User: Which surface of the target does this nanobody cover? The target is a Burkholderiaceae transcriptional regulator, or possibly one domain of it.

Target: MRSLNTRYRGFRLVASARADCDGLHAASVIIRKHGHPARSFNDLDLFHDDFDALQYATTWGRIWIEANVRSPALSQAASDR

Starting nanobody: QVQLVESGGGLVQAGGSLRLSCVVSGSALNILNFGWYRQAPGKQRELVAAIFYRGSKLYVDSVKGRFTISKDNAKKTVYLQMNSLKPEDTADYFCNLRIGRPGGRDVWGQGTQVTVSS

The two are predicted to dock like this:
């Protein structure tokens, strides 16, 4: 299983790609921040390439944070980054 | 270069419907992630809905069950179908392109105004 750690909006995202018996990779992400409940999303989709699974899971986690966590920096970051 | 042009905004009575369109130039939709954002007067811009290139969708709770994001790759267009509109949905609506890689670029449209009268 391969993983990728990133940060977004003060959250830590740990994306993972778990190989199944058919050689496909299941994309998952864990989203953590001090003072917030940890949130896990497993088996988001299947990919032939573990790198693609990790990128998909990371993007999914970033968008989930935007959908579920209000931030003044979100509007500023969406224009400036 | 990728450009985004929003349309379909307007004035509508509460309970009504609108469909927003975001026409994408310069790239195929099947490899890109898109979001609709809105900004009401005196508020920060917030995510409304997102569609991922593998087809998964996310919605904020305030629009879940009322709004639907979709795409049409042949027309290079991303849509936001807005049903059961409420006055609190009044805002400027923006289409956003987000590349799903670290350090990827965001591209924004210029916005289309939606006004919902009570």
């Amino acid at each position: 299983m391969r993983s990728l750690n990133t940060r977004y909006r003060g959250f830590r995202l740990v994306a993972s790609a778990r190989a199944d018996c058919d050689g496909l990779h299941a994309a998952s992400v864990i989203i953590r921040k001090h003072g917030h409940p940890a949130r896990s999303f497993n088996d988001l989709d299947l990919f032939h390439d573990d790198f693609d699974a990790l990128q998909y899971a990371t993007t999914w986690g970033r968008i989930w944070i935007e959908a579920n966590v209000r931030s003044p920096a979100l509007s500023q970051a969406a224009s400036d980054r | 270069q990728v450009q985004l042009v929003e349309s379909g905004g307007g004035l509508v009575q509460a309970g009504g419907s609108l469909r927003l369109s975001c026409v994408v130039s310069g790239s195929a939709l099947n490899i890109l992630n898109f979001g609709w954002y809105r900004q009401a007067p005196g508020k920060q811009r917030e995510l409304v809905a997102a569609i991922f290139y593998r087809g998964s969708k996310l919605y904020v709770d305030s629009v879940k069950g009322r709004f639907t994001i979709s795409k049409d790759n042949a027309k290079k267009t991303v849509y936001l179908q807005m049903n059961s509109l409420k006055p609190e949905d009044t805002a400027d609506y923006f289409c956003n392109l987000r590349i799903g890689r670290p350090g990827g670029r965001d591209v924004w449209g210029q916005g289309t105004q939606v006004t919902v009268s009570s």

Advisor: The modelled site is mostly helical, with a neighbouring strand and loops. Every structure and outcome here is computed, and none is measured. Numbering runs sequentially along each chain, without an antibody scheme.

User: The first round makes L58W in CDR2. The starting design has no reliable pose, so its contacts are unknown. Would you expect a stronger or weaker binder?

Advisor: Weaker, by prediction. The bulkier side chain yields no reliable pose either.

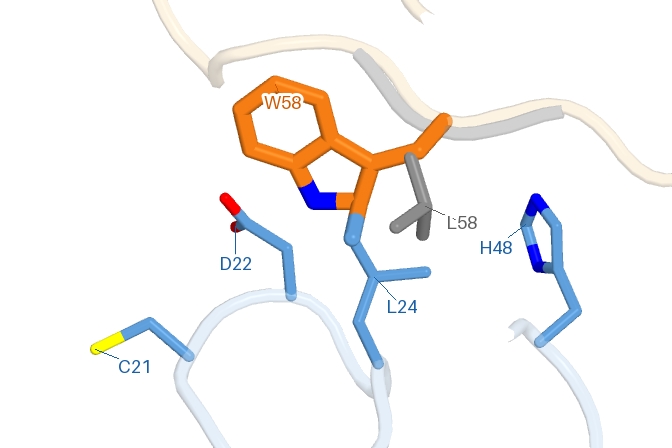
L58W near target Cys21, Asp22, Leu24 and His48, with the old side chain gray, the new one orange and target residues blue. Each close-up shows one of several predicted models, with close polar atoms joined by dashes; the text counts only contacts that most of the models share.

User: Do R54N in CDR2 and G100L and R101S in CDR3, all without known contacts, make a better binder?

Advisor: No, a worse one is predicted. The variant loses positive charge, but without a dependable pose the cause is unclear.

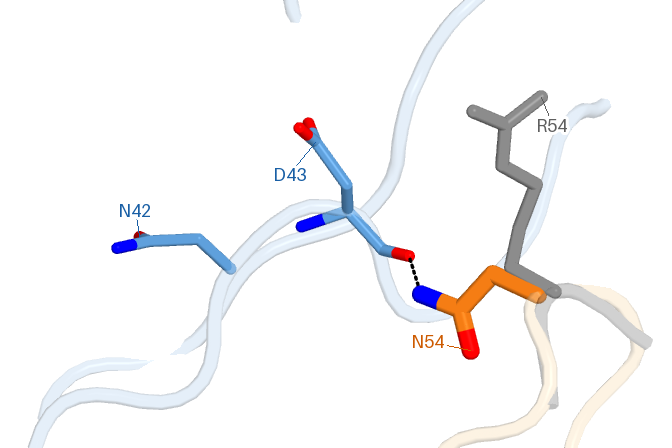
R54N near target Asn42 and Asp43.

User: CDR2's Phe52 has no known partner either. Is binding diminished with F52W?

Advisor: Yes, in the model. The placement remains uncertain, so contacts offer no explanation.

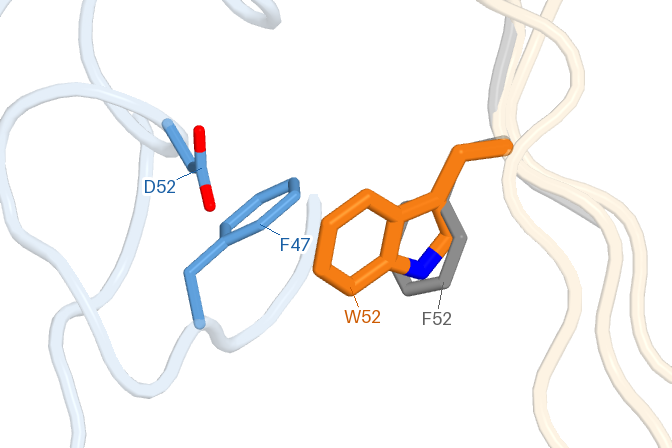
F52W near target Phe47 and Asp52.

User: How do Y53M and L58K in CDR2, with P102H in CDR3, change affinity? Again, the old contacts are unknown.

Advisor: They are predicted to lower it. No convincing pose emerges, and the starting sequence remains the best design so far.

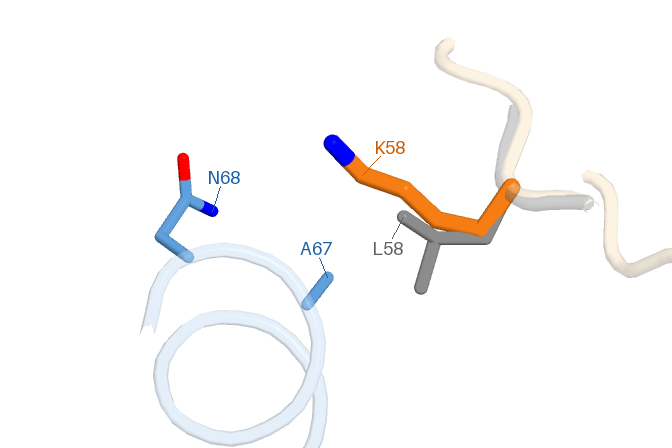
L58K near target Ala67 and Asn68.

User: What affinity change is expected for S56Q, at another CDR2 position without known contacts?

Advisor: An increase, and a credible pose appears. Binder Gln56 hydrogen-bonds to the target's Leu44 backbone and Tyr56, and rests against its Tyr56 and Trp60. The longer amide side chain probably reaches partners that serine cannot. S56Q is carried forward.

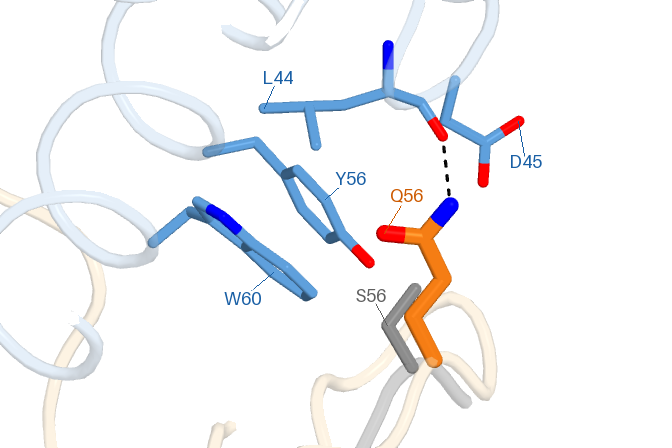
S56Q with target Leu44, Asp45, Tyr56 and Trp60.

User: Binder Phe52 now lies against target Tyr56, Thr59, Trp60 and Ile63, and binder Pro102 against target Gln55. Would F52I with P102L be a stronger or weaker candidate?

Advisor: Much weaker, the prediction suggests, with no trustworthy pose. Isoleucine may cover that largely hydrophobic patch poorly, though either mutation could be responsible.

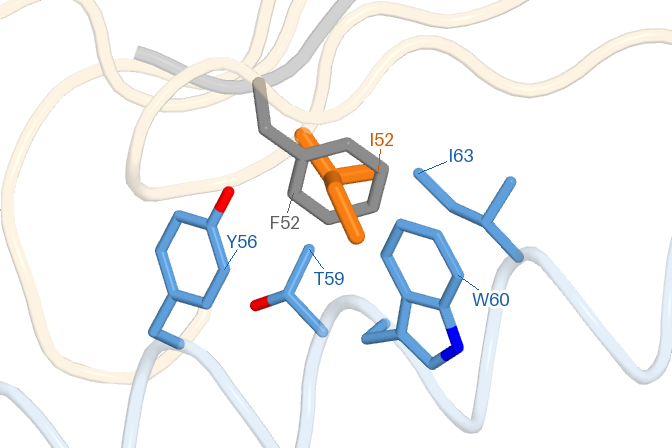
F52I with target Tyr56, Thr59, Trp60 and Ile63.

User: Binder Tyr53 leans on target Phe47 and Tyr56, while Gly100 grazes the Gln55 that Pro102 contacts. With Y53D, G100V and P102I, would you call the result stronger or weaker?

Advisor: Weaker, as modelled, and the pose becomes uncertain. Aspartate may suit this acidic region badly, or the branched residues may strain CDR3.

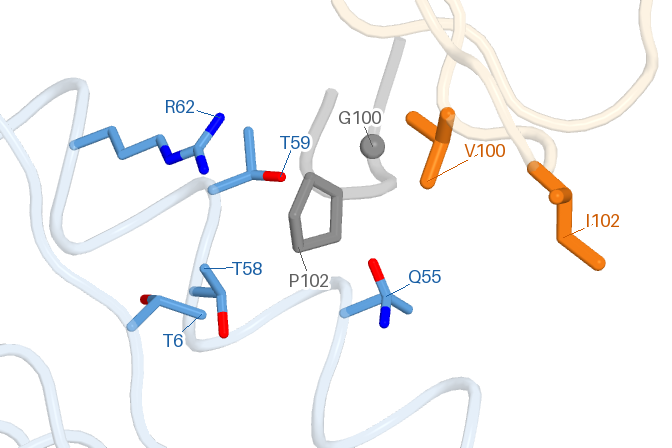
P102I and G100V near target Gln55, Thr58, Thr59 and Arg62.

User: Do N33P, Y53S and Q56G improve the binder? CDR1's Asn33 brushes target Thr59, Tyr53 has its aromatic contacts, and Gln56 its hydrogen bonds.

Advisor: No, predicted binding is far worse, without a settled pose. Losing the helpful glutamine is a plausible cause, but it is not tested alone.

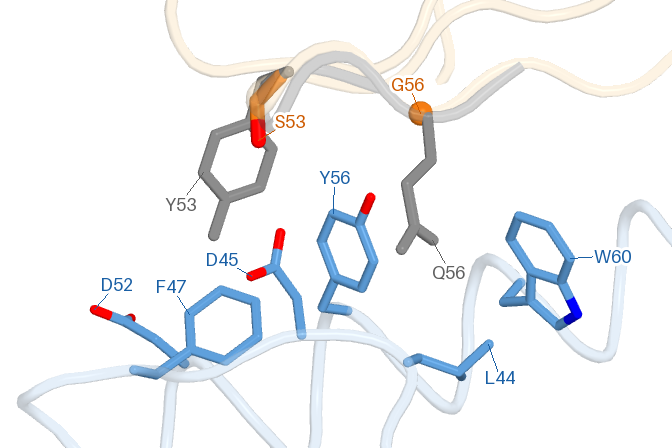
Q56G and Y53S near target Leu44, Asp45, Phe47, Tyr56 and Trp60.

User: CDR3's Gly103 just reaches target Arg62. Does G103T diminish binding?

Advisor: Yes, it is computed to, and confidence in the pose goes. The loop may need glycine's backbone freedom here.

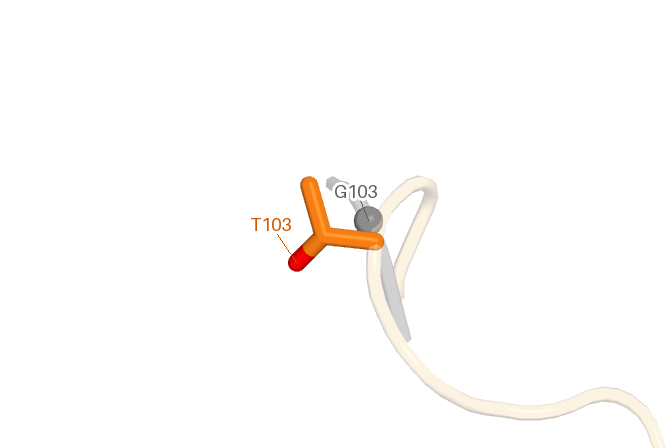
G103T, with no target residue close enough to draw.

User: How do G100L, P102Q and G103Q change affinity? The old residues sit by target Gln55 and Arg62.

Advisor: They probably lower it, according to the model, which finds no firm pose. Replacing glycines and proline together may reshape CDR3.

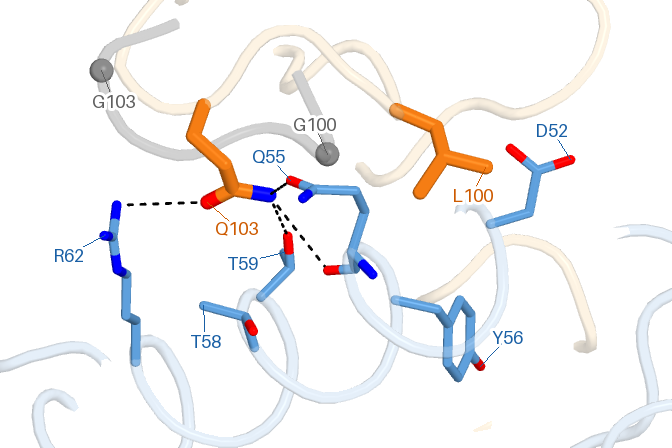
G103Q and G100L near target Gln55, Thr58, Thr59 and Arg62.

User: What is the expected change for P102A alone, replacing the ring that meets target Gln55?

Advisor: A large decrease, again with no reliable pose. In this design, proline's packing or rigidity seems to matter. The S56Q variant is still the best design so far.

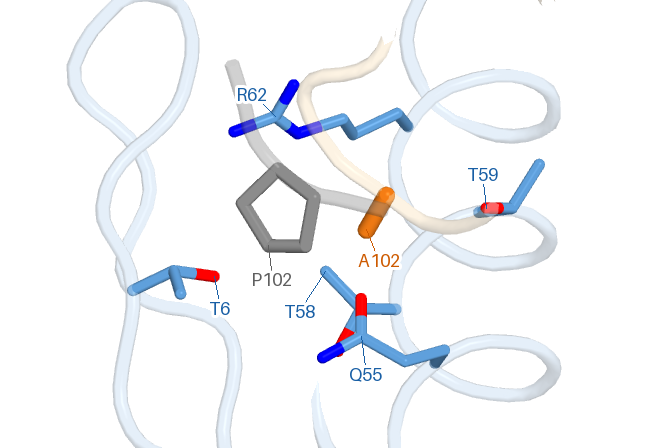
P102A near target Gln55, Thr58, Thr59 and Arg62.

User: Next come L32I, Y53S and P102R. CDR1's Leu32 has no lasting contact, Tyr53 meets target Phe47 and Tyr56, and Pro102 meets target Gln55. Stronger or weaker candidate?

Advisor: Far stronger, by prediction, and all are kept. The pose shifts. Binder Ile32 nestles against target Gln55, Tyr56 and Thr59, Ser53 hydrogen-bonds to target Asp45 and Tyr56, and the binder's Arg101 gains a backbone hydrogen bond with target Gln55. Arg102 has no steady partner, and binder Arg54 lets go of target Leu46, Phe47 and Tyr56.

The new packing and polar bonds may outweigh the losses, but no single mutation can be credited. Proline is evidently dispensable in this arrangement.

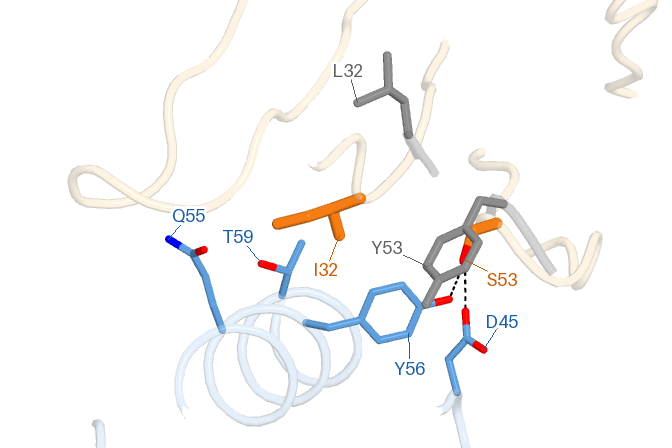
Y53S and L32I with target Asp45, Gln55, Tyr56 and Thr59.

User: Binder Phe52 still covers target Tyr56, Thr59, Trp60 and Ile63. If F52W is made now, is the result stronger or weaker?

Advisor: Much weaker, the model says. The pose moves, tryptophan keeps only target Tyr56, and binder Ser53 loses its hydrogen bond to that tyrosine. The larger ring probably does not fit.

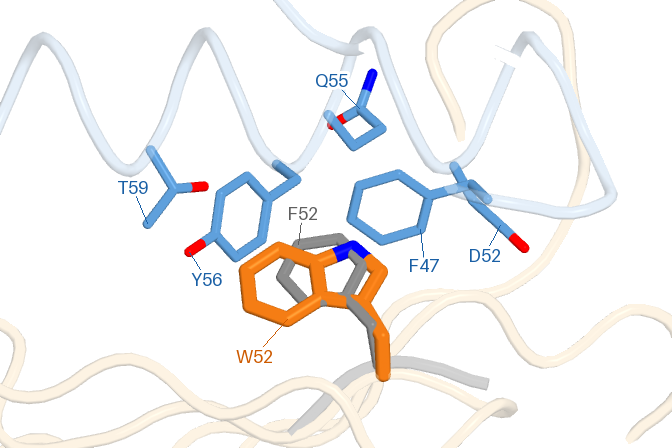
F52W near target Phe47, Asp52, Gln55, Tyr56 and Thr59.

User: Do Y59V and G104H make a better binder? CDR2's Tyr59 skims target Ala67, and CDR3's Gly104 skims target Gln55.

Advisor: No, it is predicted to be about the same. The replacements touch just as lightly, although binder Val60 now meets target Ala67. These positions seem peripheral, and neither mutation is kept.

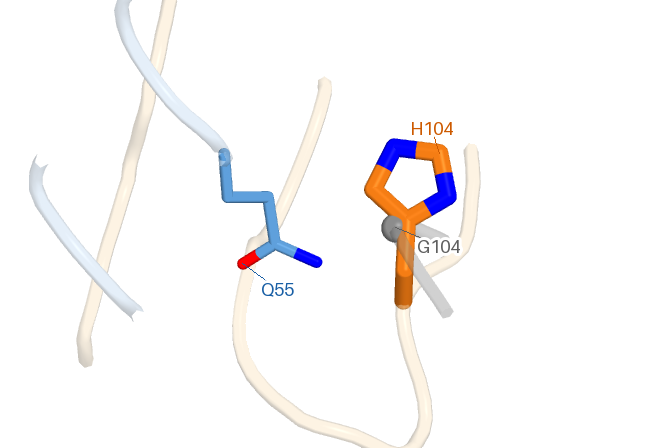
G104H beside target Gln55.

User: Binder Arg54 hydrogen-bonds to the target's Leu44 backbone and lies against its Asp45 in a salt bridge. Binder Arg101 pairs with target Asp49 and Asp52, besides its backbone bond. Do R54K and R101S diminish binding?

Advisor: No, predicted binding is essentially undiminished. Lys54 only rests on target Asp45, and Ser101 retains just the backbone bond to target Gln55. The salt bridges may add little, perhaps because water competes for the charges. The best design so far stands.

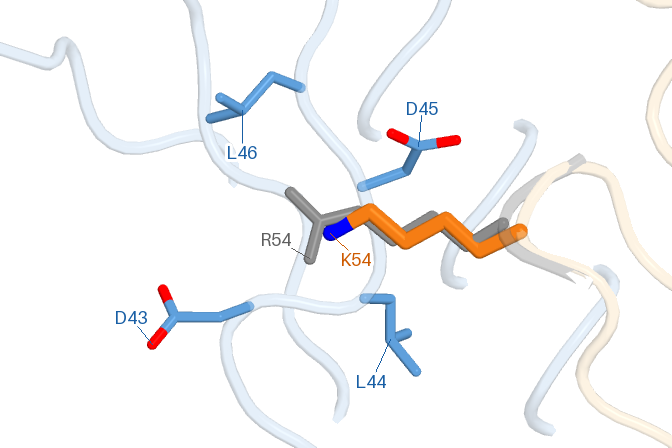
R54K near target Asp43, Leu44, Asp45 and Leu46.

User: How do R54N and K57T change affinity? Arg54 has those same contacts, and CDR2's Lys57 has no stable partner.

Advisor: They are predicted to raise it, and both are carried forward. Binder Asn54 keeps the bond to the target's Leu44 backbone and the contact with Asp45, gives up the salt bridge, and adds a hydrogen bond to target Tyr56. Thr57 grazes target Trp60, binder Val60 settles on target Ala67, and binder Ser53 loses its hydrogen bonds.

A compact amide may bridge strand and helix well, though K57T could contribute. R54N also appears in the second round's poorer variant, so context likely matters.

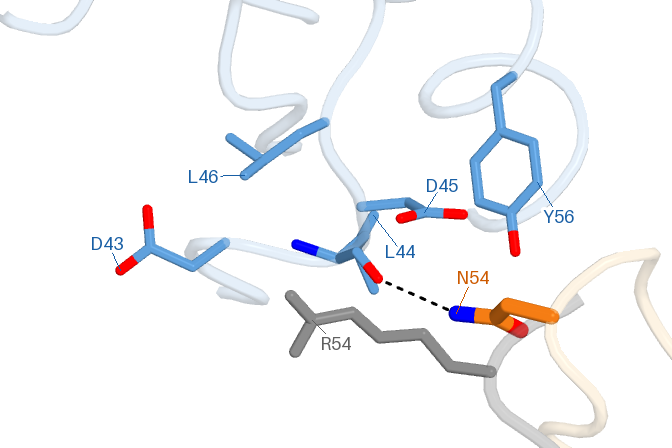
R54N with target Asp43, Leu44, Asp45, Leu46 and Tyr56.

User: What is expected for N54W, Y59D and G100S? Asn54 forms that bridge, while Tyr59 and Gly100 lightly touch target Ala67 and Gln55, respectively.

Advisor: A large decrease in predicted affinity, with no dependable pose. Tryptophan probably cannot reproduce the amide's bonds in that space, but the other mutations may share the blame.

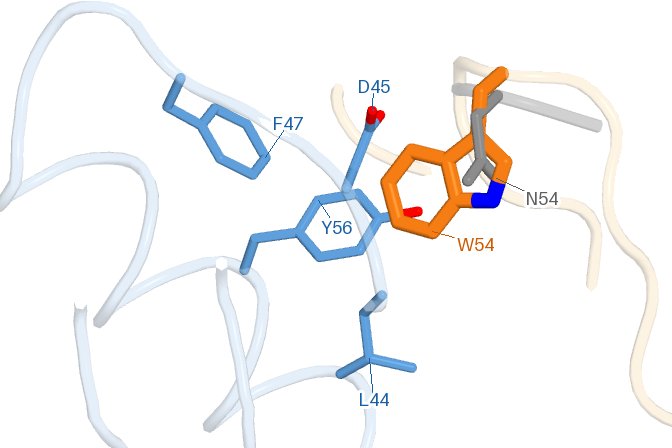
N54W near target Leu44, Asp45, Phe47 and Tyr56.

User: Which design is best overall?

Advisor: The one carrying L32I, Y53S, R54N, S56Q, K57T and P102R. It has a confidently modelled interface and far better predicted binding than the start.

Final nanobody: QVQLVESGGGLVQAGGSLRLSCVVSGSALNIINFGWYRQAPGKQRELVAAIFSNGQTLYVDSVKGRFTISKDNAKKTVYLQMNSLKPEDTADYFCNLRIGRRGGRDVWGQGTQVTVSS

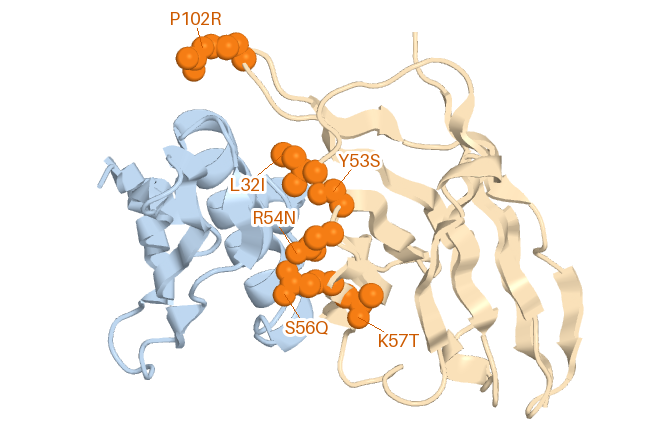
The final complex, with the target pale blue, the binder pale orange and the mutated side chains as orange spheres.

User: What does this target want from a binder?

Advisor: The predictions favor hydrophobic cover for the target's helical face, from Gln55 to Ala67. Binder Phe52 is central, flanked by Ile32, Ala50 and Leu58. Framework Leu47 and Val60 cover target Ala67, and Tyr37 hydrogen-bonds to target Glu66.

They also favor neutral amides in CDR2. Binder Asn54 links the target's Leu44 backbone and Tyr56, while Gln56 ends up resting on target Trp60 without its earlier hydrogen bonds. At binder position 101, the backbone bond to target Gln55 persists with serine, and the salt bridges look optional.

They argue against tryptophan at binder position 52 and, less cleanly, isoleucine there or tryptophan at 54. Replacing CDR3's Gly100 or Gly103 never appears in an improved design, and what position 102 tolerates seems to depend on the accompanying mutations.